Variants of a minibinder against a PTS EIIB type-2 domain protein

The target was a PTS EIIB type-2 domain-containing protein from Chloroflexota.

Target sequence: MKKLRIMTVCGFGLGSSMILKITLDGILKENNIQAETFCADSTTAVGESFDVVFTSRDMSQLFKNVNKPVVVIDNFLSKDEIRSKGLEVVQKAAAES

Starting binder sequence: DKYLKIKFKMDGDKIILTGYDVDDNGETFIMREAISVFALMKFLLFLGEQVEPVDKESEELFKELLKAAREGKKDRVREIINERNTMYVKIKN

Predicted complex (target, then binder):
Amino acid sequence: MKKLRIMTVCGFGLGSSMILKITLDGILKENNIQAETFCADSTTAVGESFDVVFTSRDMSQLFKNVNKPVVVIDNFLSKDEIRSKGLEVVQKAAAES
Amino acid sequence: DKYLKIKFKMDGDKIILTGYDVDDNGETFIMREAISVFALMKFLLFLGEQVEPVDKESEELFKELLKAAREGKKDRVREIINERNTMYVKIKN
Repeated sequence: MKKLRIMTVCGFGLGSSMILKITLDGILKENNIQAETFCADSTTAVGESFDVVFTSRDMSQLFKNVNKPVVVIDNFLSKDEIRSKGLEVVQKAAAES
Repeated sequence: DKYLKIKFKMDGDKIILTGYDVDDNGETFIMREAISVFALMKFLLFLGEQVEPVDKESEELFKELLKAAREGKKDRVREIINERNTMYVKIKN
């Protein structure tokens, strides 16, 4: 059985990929969603195996030809934004896996 | 059962932030990033909202770091992480 893999990619260099992962882990825990979250470098991200990607607007172009959900987060310090944009996407992906 | 190991290392004007997922089987590398003290202080304030320390040593370190970050004391943050540079936290319920 394949576990849901959620990738984070962020280009801001402020610990932002760690912030995004921590926030996602919290949202997953709140909602009892089984998933593996991981961080990827922008140069290798498209080659990674993932089901959903959370990323910044400037990095979102990397995924324009990927047939997977791409969640674009403008304020990675906002748990409310990440939940509102991402939770339903993640729940749908979890149900289909 | 699962928690995070967070390491800090002074590297000139920057701080190397390293994160690991930790479970019963060991540590799995998450990321490593050089950040400014200002970015670290914002990161610490974020952590205060999302995580809690898992042991007494981590609690003492996190408490001191949070206090320094809230007060804007960049030099105090540098001083603290030069002495104690690793803490273990978990996502709040």

All structures and effects below came from comparing computed models of the complex, and none was measured.

When p.Phe46Met was introduced into the starting design, predicted binding held steady. Phe46, in the binder's first helix, lay against target Ile19, Ile22 and Leu77. Methionine kept Ile19 and Leu77 but lost Ile22, and a backbone hydrogen bond from binder Ile91 to target Lys29 also disappeared. The aromatic ring seemed dispensable, but with nothing gained, the starting design was retained.

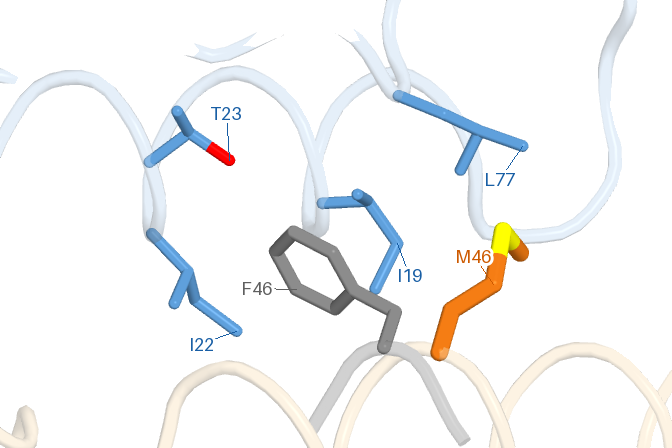
Binder change p.Phe46Met, with the old side chain in gray, the new one in orange, and target Ile19, Ile22, Thr23 and Leu77 in blue. These views use one predicted model apiece and draw its polar contacts as dashes; the text follows the consensus of the predictions, so the two can differ.

The computed binding call for p.Lys42Ile was a gain. Lys42, also in the binder's first helix, had no steady partner on the target, and isoleucine only grazed target Leu77. Replacing a charge beside that nonpolar residue may have helped, though so slight a contact explained little. This mutant became the best design so far.

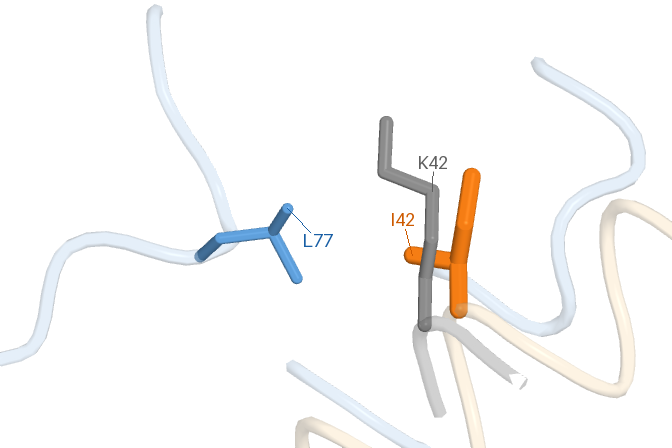
Binder change p.Lys42Ile beside target Leu77.

If tested, p.Gly19Pro was expected to come out behind the best design so far. Gly19, in the binder's second strand, scarcely reached target Met18. Proline settled against it, and binder Met31 gained contact with target Ser17. These additions did not explain the loss, but proline lacks a backbone amide hydrogen and may have strained the sheet. Glycine stayed.

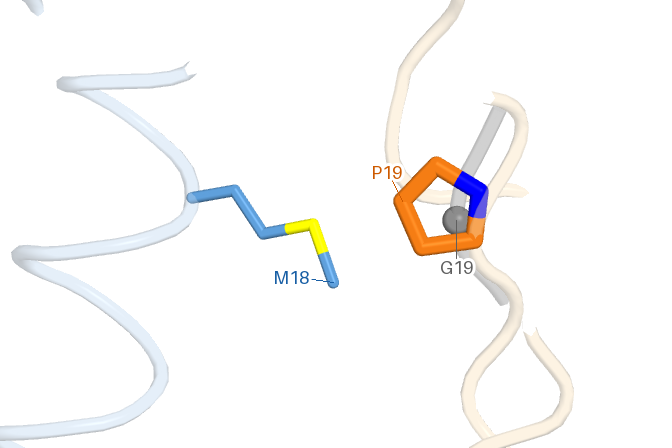
Binder change p.Gly19Pro beside target Met18.

For this binder, p.Ile6Lys was predicted to hinder binding severely. Ile6, in the binder's first strand, had rested against target Met18, whereas the lysine mutant could not be placed reliably on the target. A likely cause was the cost of burying a charge against a nonpolar methionine. The change was dropped.

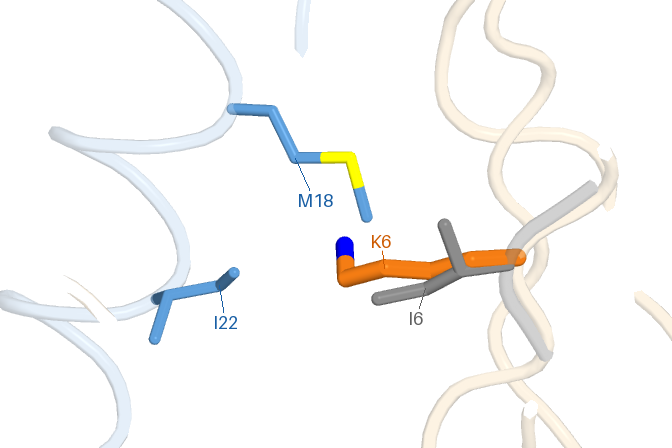
The p.Ile6Lys mutant laid onto the earlier design's pose, with target Met18 and Ile22.

When p.Met31Gln was made in the best design so far, modelled binding stayed about the same. Met31, in the binder's third strand, touched target Met18 and Cys39, and the more polar glutamine kept only Cys39. The lost contact apparently mattered little, perhaps because other binder residues also covered target Met18. Methionine was retained.

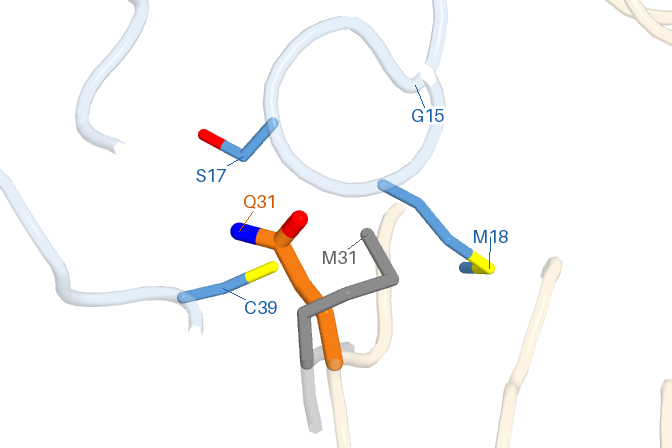
Binder change p.Met31Gln with target Gly15, Ser17, Met18 and Cys39.

The predicted binding call for p.Asp21Gly was a loss. Asp21, in the binder's second strand, formed a salt bridge with target Lys21 despite lying near the like charge of target Asp25. Glycine made no lasting contact. Binder Ile42 gained a closer fit to target Leu77, but binder Met31 and Ile91 lost target Cys39 and Ile22, respectively. The salt bridge seemed worth more than relief from the repulsion, and aspartate stayed.

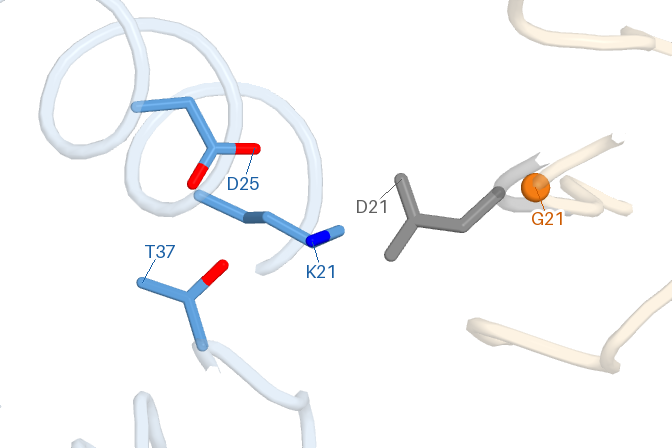
Binder change p.Asp21Gly with target Lys21, Asp25 and Thr37.

In a test, p.Ile35Val was expected to finish level with the best design so far. Both side chains, on the binder's third strand, made nonpolar contact with target Leu14. Valine is one carbon smaller but similarly branched, which appeared sufficient here. The change was not carried forward.

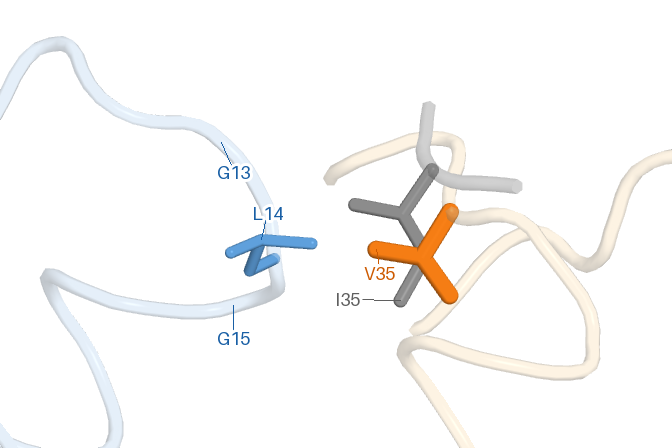
Binder change p.Ile35Val with target Gly13, Leu14 and Gly15.

For this binder, p.Arg32Lys was binding-neutral in the prediction. Neither residue at this third-strand position engaged the target consistently. Side chains alternate between the faces of a strand, so this one probably pointed away while its neighbors faced the target, and the swap also preserved the charge. Arginine stayed.

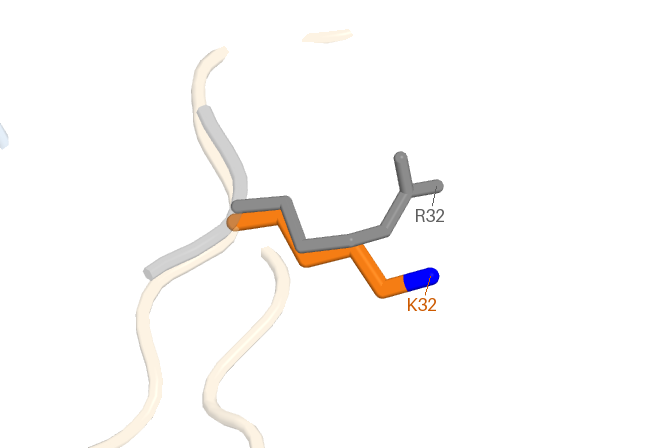
Binder change p.Arg32Lys, with no target residue near enough to be drawn.

When p.Glu33Val was introduced, predicted binding declined sharply. Glu33, in the binder's third strand, had lain against target Gly13 and hydrogen-bonded to the backbone of target Gly13 and Leu14. With valine, no dependable arrangement of the complex emerged. A carboxylate suits the exposed amide groups of a loop, and valine's side chain cannot accept their hydrogen bonds, so the change probably removed an anchor. It was discarded.

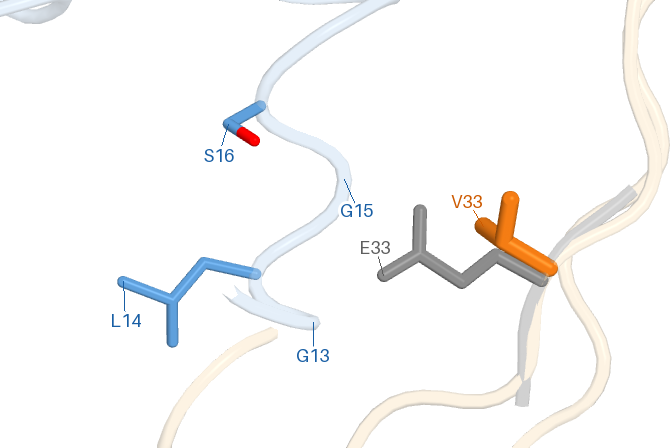
The p.Glu33Val mutant laid onto the earlier design's pose, with target Gly13, Leu14, Gly15 and Ser16.

The modelled binding call for p.Asp21Thr was a loss. The binder's salt bridge to target Lys21 gave way to a glancing contact from threonine, and firmer contact between binder Ile42 and target Leu77 did not compensate. Threonine generally suits strands, so the missing charge was a likelier cause than a destabilized backbone. The change was set aside.

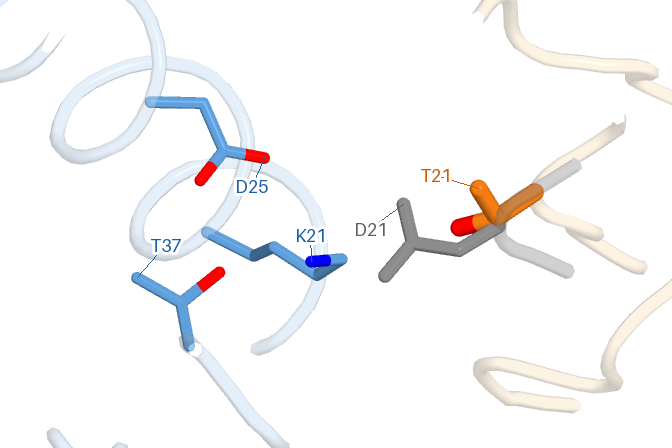
Binder change p.Asp21Thr with target Lys21, Asp25 and Thr37.

If tested, p.Phe46Val was expected to come out level with the best design so far. Valine kept the binder helix in touch with target Ile19 but no longer reached Ile22 or Leu77. Binder Gln50, a turn along, now met target Ile22 and Thr23 and hydrogen-bonded to the latter, which may have offset the loss. Phenylalanine remained in place.

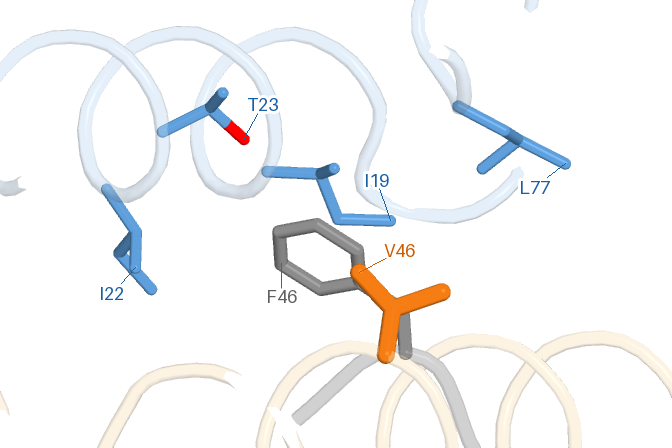
Binder change p.Phe46Val with target Ile19, Ile22, Thr23 and Leu77.

For this binder, p.Asp21Asn hindered predicted binding. Asparagine only brushed target Lys21, where aspartate had formed the salt bridge. Because the two side chains are nearly the same size and shape, this was the clearest sign that the negative charge itself mattered, in agreement with the glycine and threonine mutants. Aspartate was kept.

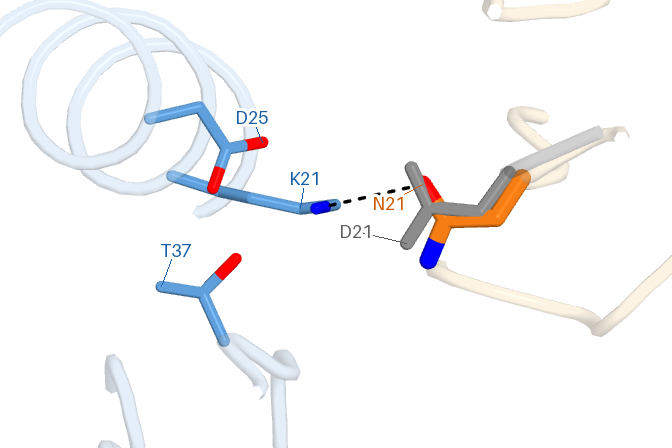
Binder change p.Asp21Asn with target Lys21, Asp25 and Thr37.

When p.Leu47Val was introduced, computed binding held steady. Leu47, in the binder's first helix, had only skimmed target Ile22, while valine sat against it. Binder Gln50 also reached that residue and hydrogen-bonded to target Thr23, but binder Phe46 lost its hold on target Ile22. The contacts seemed to be redistributed without net benefit, and leucine stayed.

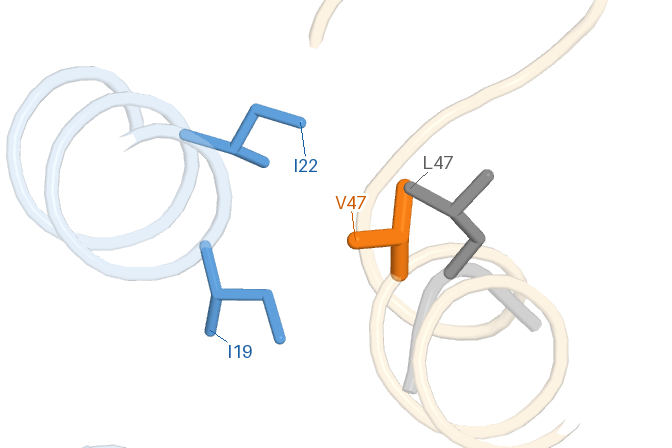
Binder change p.Leu47Val with target Ile19 and Ile22.

The predicted binding call for p.Leu4Tyr was a gain. Leu4, in the binder's first strand, touched target Ile22. Tyrosine kept that contact, reached target Met18 and hydrogen-bonded to target Asp25. Elsewhere, binder Ile91 gained target Gly26 and binder Phe46 lost target Ile22. Tyrosine plausibly suited this stretch of target helix by offering a ring to its nonpolar residues and a hydroxyl to the nearby acid. This mutant, which also carried p.Lys42Ile, became the best design so far.

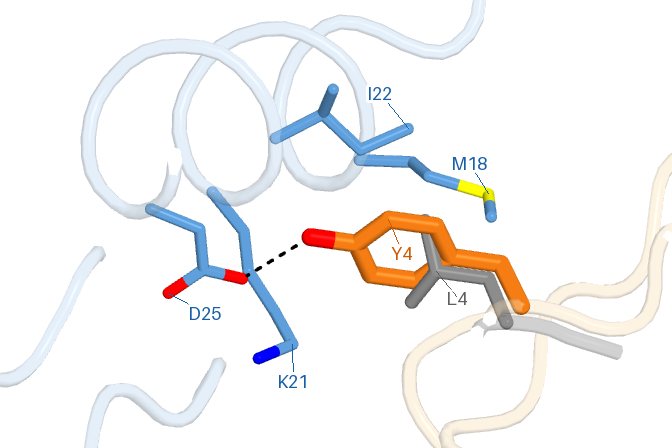
Binder change p.Leu4Tyr with target Met18, Lys21, Ile22 and Asp25.

Put to a test, p.Tyr4Ile was expected to fall behind the best design so far. Isoleucine kept target Ile22 but gave up Met18 and the hydrogen bond to Asp25, and binder Ile91 lost target Gly26. Binder Lys2 no longer sat near the like charge of target Lys21, but that was not enough. As with leucine, nonpolar contact alone appeared to offer less, so tyrosine stayed.

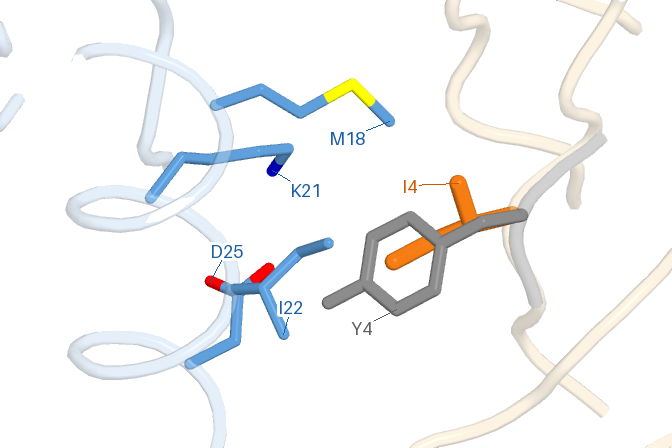
Binder change p.Tyr4Ile with target Met18, Lys21, Ile22 and Asp25.

For this binder, p.Tyr4Arg was computed to hinder binding greatly. Tyrosine had engaged target Met18, Ile22 and Asp25, whereas the arginine mutant's position on the target was uncertain. Arginine could in principle have paired with target Asp25, but its charge may have been poorly tolerated beside the nonpolar residues and target Lys21. The change was dropped.

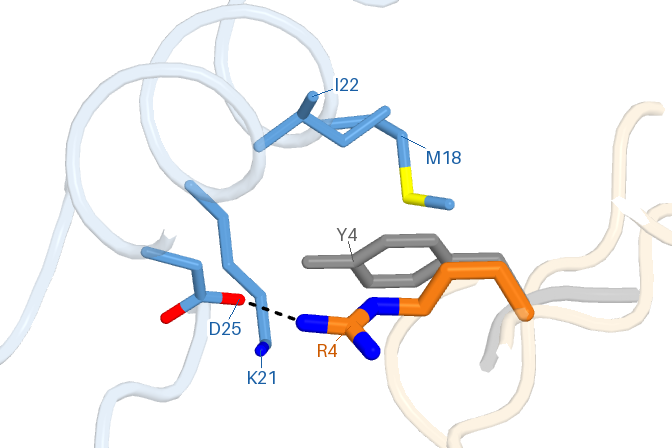
The p.Tyr4Arg mutant laid onto the earlier design's pose, with target Met18, Lys21, Ile22 and Asp25.

When p.Phe46Ala was introduced, predicted binding improved. Binder Phe46 had pressed against target Ile19 and Leu77, which alanine hardly reached, while binder Gln50 gained contact with target Thr23. Removing the bulk may have let the binder helix settle more comfortably. Methionine and valine had been neutral, perhaps because they were still too large, although both were tried in earlier backgrounds. This mutant became the best design so far.

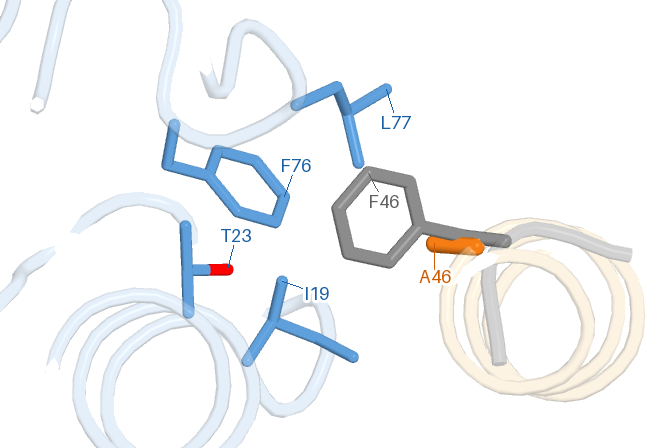
Binder change p.Phe46Ala with target Ile19, Thr23, Phe76 and Leu77.

The computed binding call for p.Tyr4Met was a large loss. Methionine preserved the contact with target Ile22 but not the hydrogen bond to target Asp25. Binder Lys2 also lost its salt bridge to that aspartate, and binder Phe43 and Leu47 lost target Gly15 and Ile19, respectively, although binder Gln50 gained target Ile22. The spread of these losses suggested that tyrosine helped seat the whole binder, and it was retained.

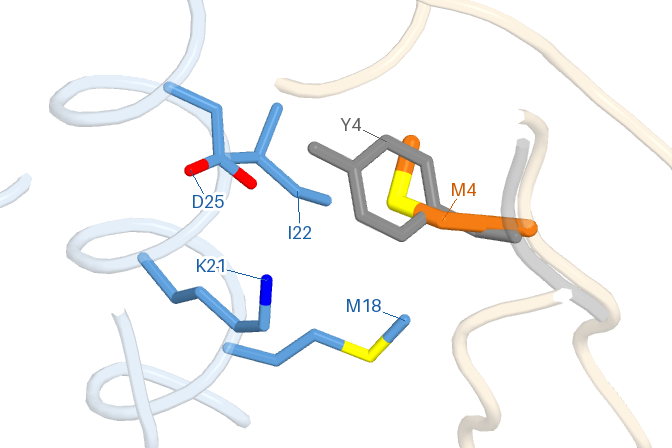
Binder change p.Tyr4Met with target Met18, Lys21, Ile22 and Asp25.

The best design overall carried p.Leu4Tyr + p.Lys42Ile + p.Phe46Ala. It was predicted to bind far better than the starting design, and its interface was modelled with confidence.

Final binder sequence: DKYYKIKFKMDGDKIILTGYDVDDNGETFIMREAISVFALMIFLLALGEQVEPVDKESEELFKELLKAAREGKKDRVREIINERNTMYVKIKN

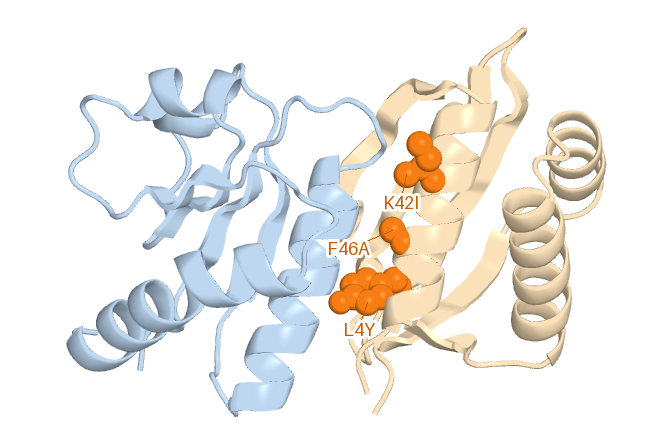
The whole final complex, with the target in pale blue, the binder in pale orange and the side chains that differ from the start as orange spheres.

Taken together, the predictions favored a binder that covered the target's nonpolar Leu14, Met18, Ile19 and Ile22 and supplied polar partners around them. Binder Ile6, Ile30, Met31 and Phe43 surrounded target Met18, binder Ile35 and Ala39 met target Leu14, and binder Phe43 and Leu47 met target Ile19. Three polar binder residues appeared to carry the interface alongside this patch. Tyr4 set its ring against target Ile22 and hydrogen-bonded to target Asp25, Asp21 offered a negative charge to target Lys21, and Glu33 held the backbone of the target loop from Gly13 to Gly15.

On the binder helix, the models preferred isoleucine over lysine at position 42 and a small alanine at 46, with Gln50 hydrogen-bonding to target Thr23. The substitutions tried at binder positions 31, 32, 35 and 47 made little difference. The predictions argued against a positive charge at binder position 4 or 6, purely nonpolar replacements for Tyr4, proline at 19, and removal of the carboxylate at 21 or 33.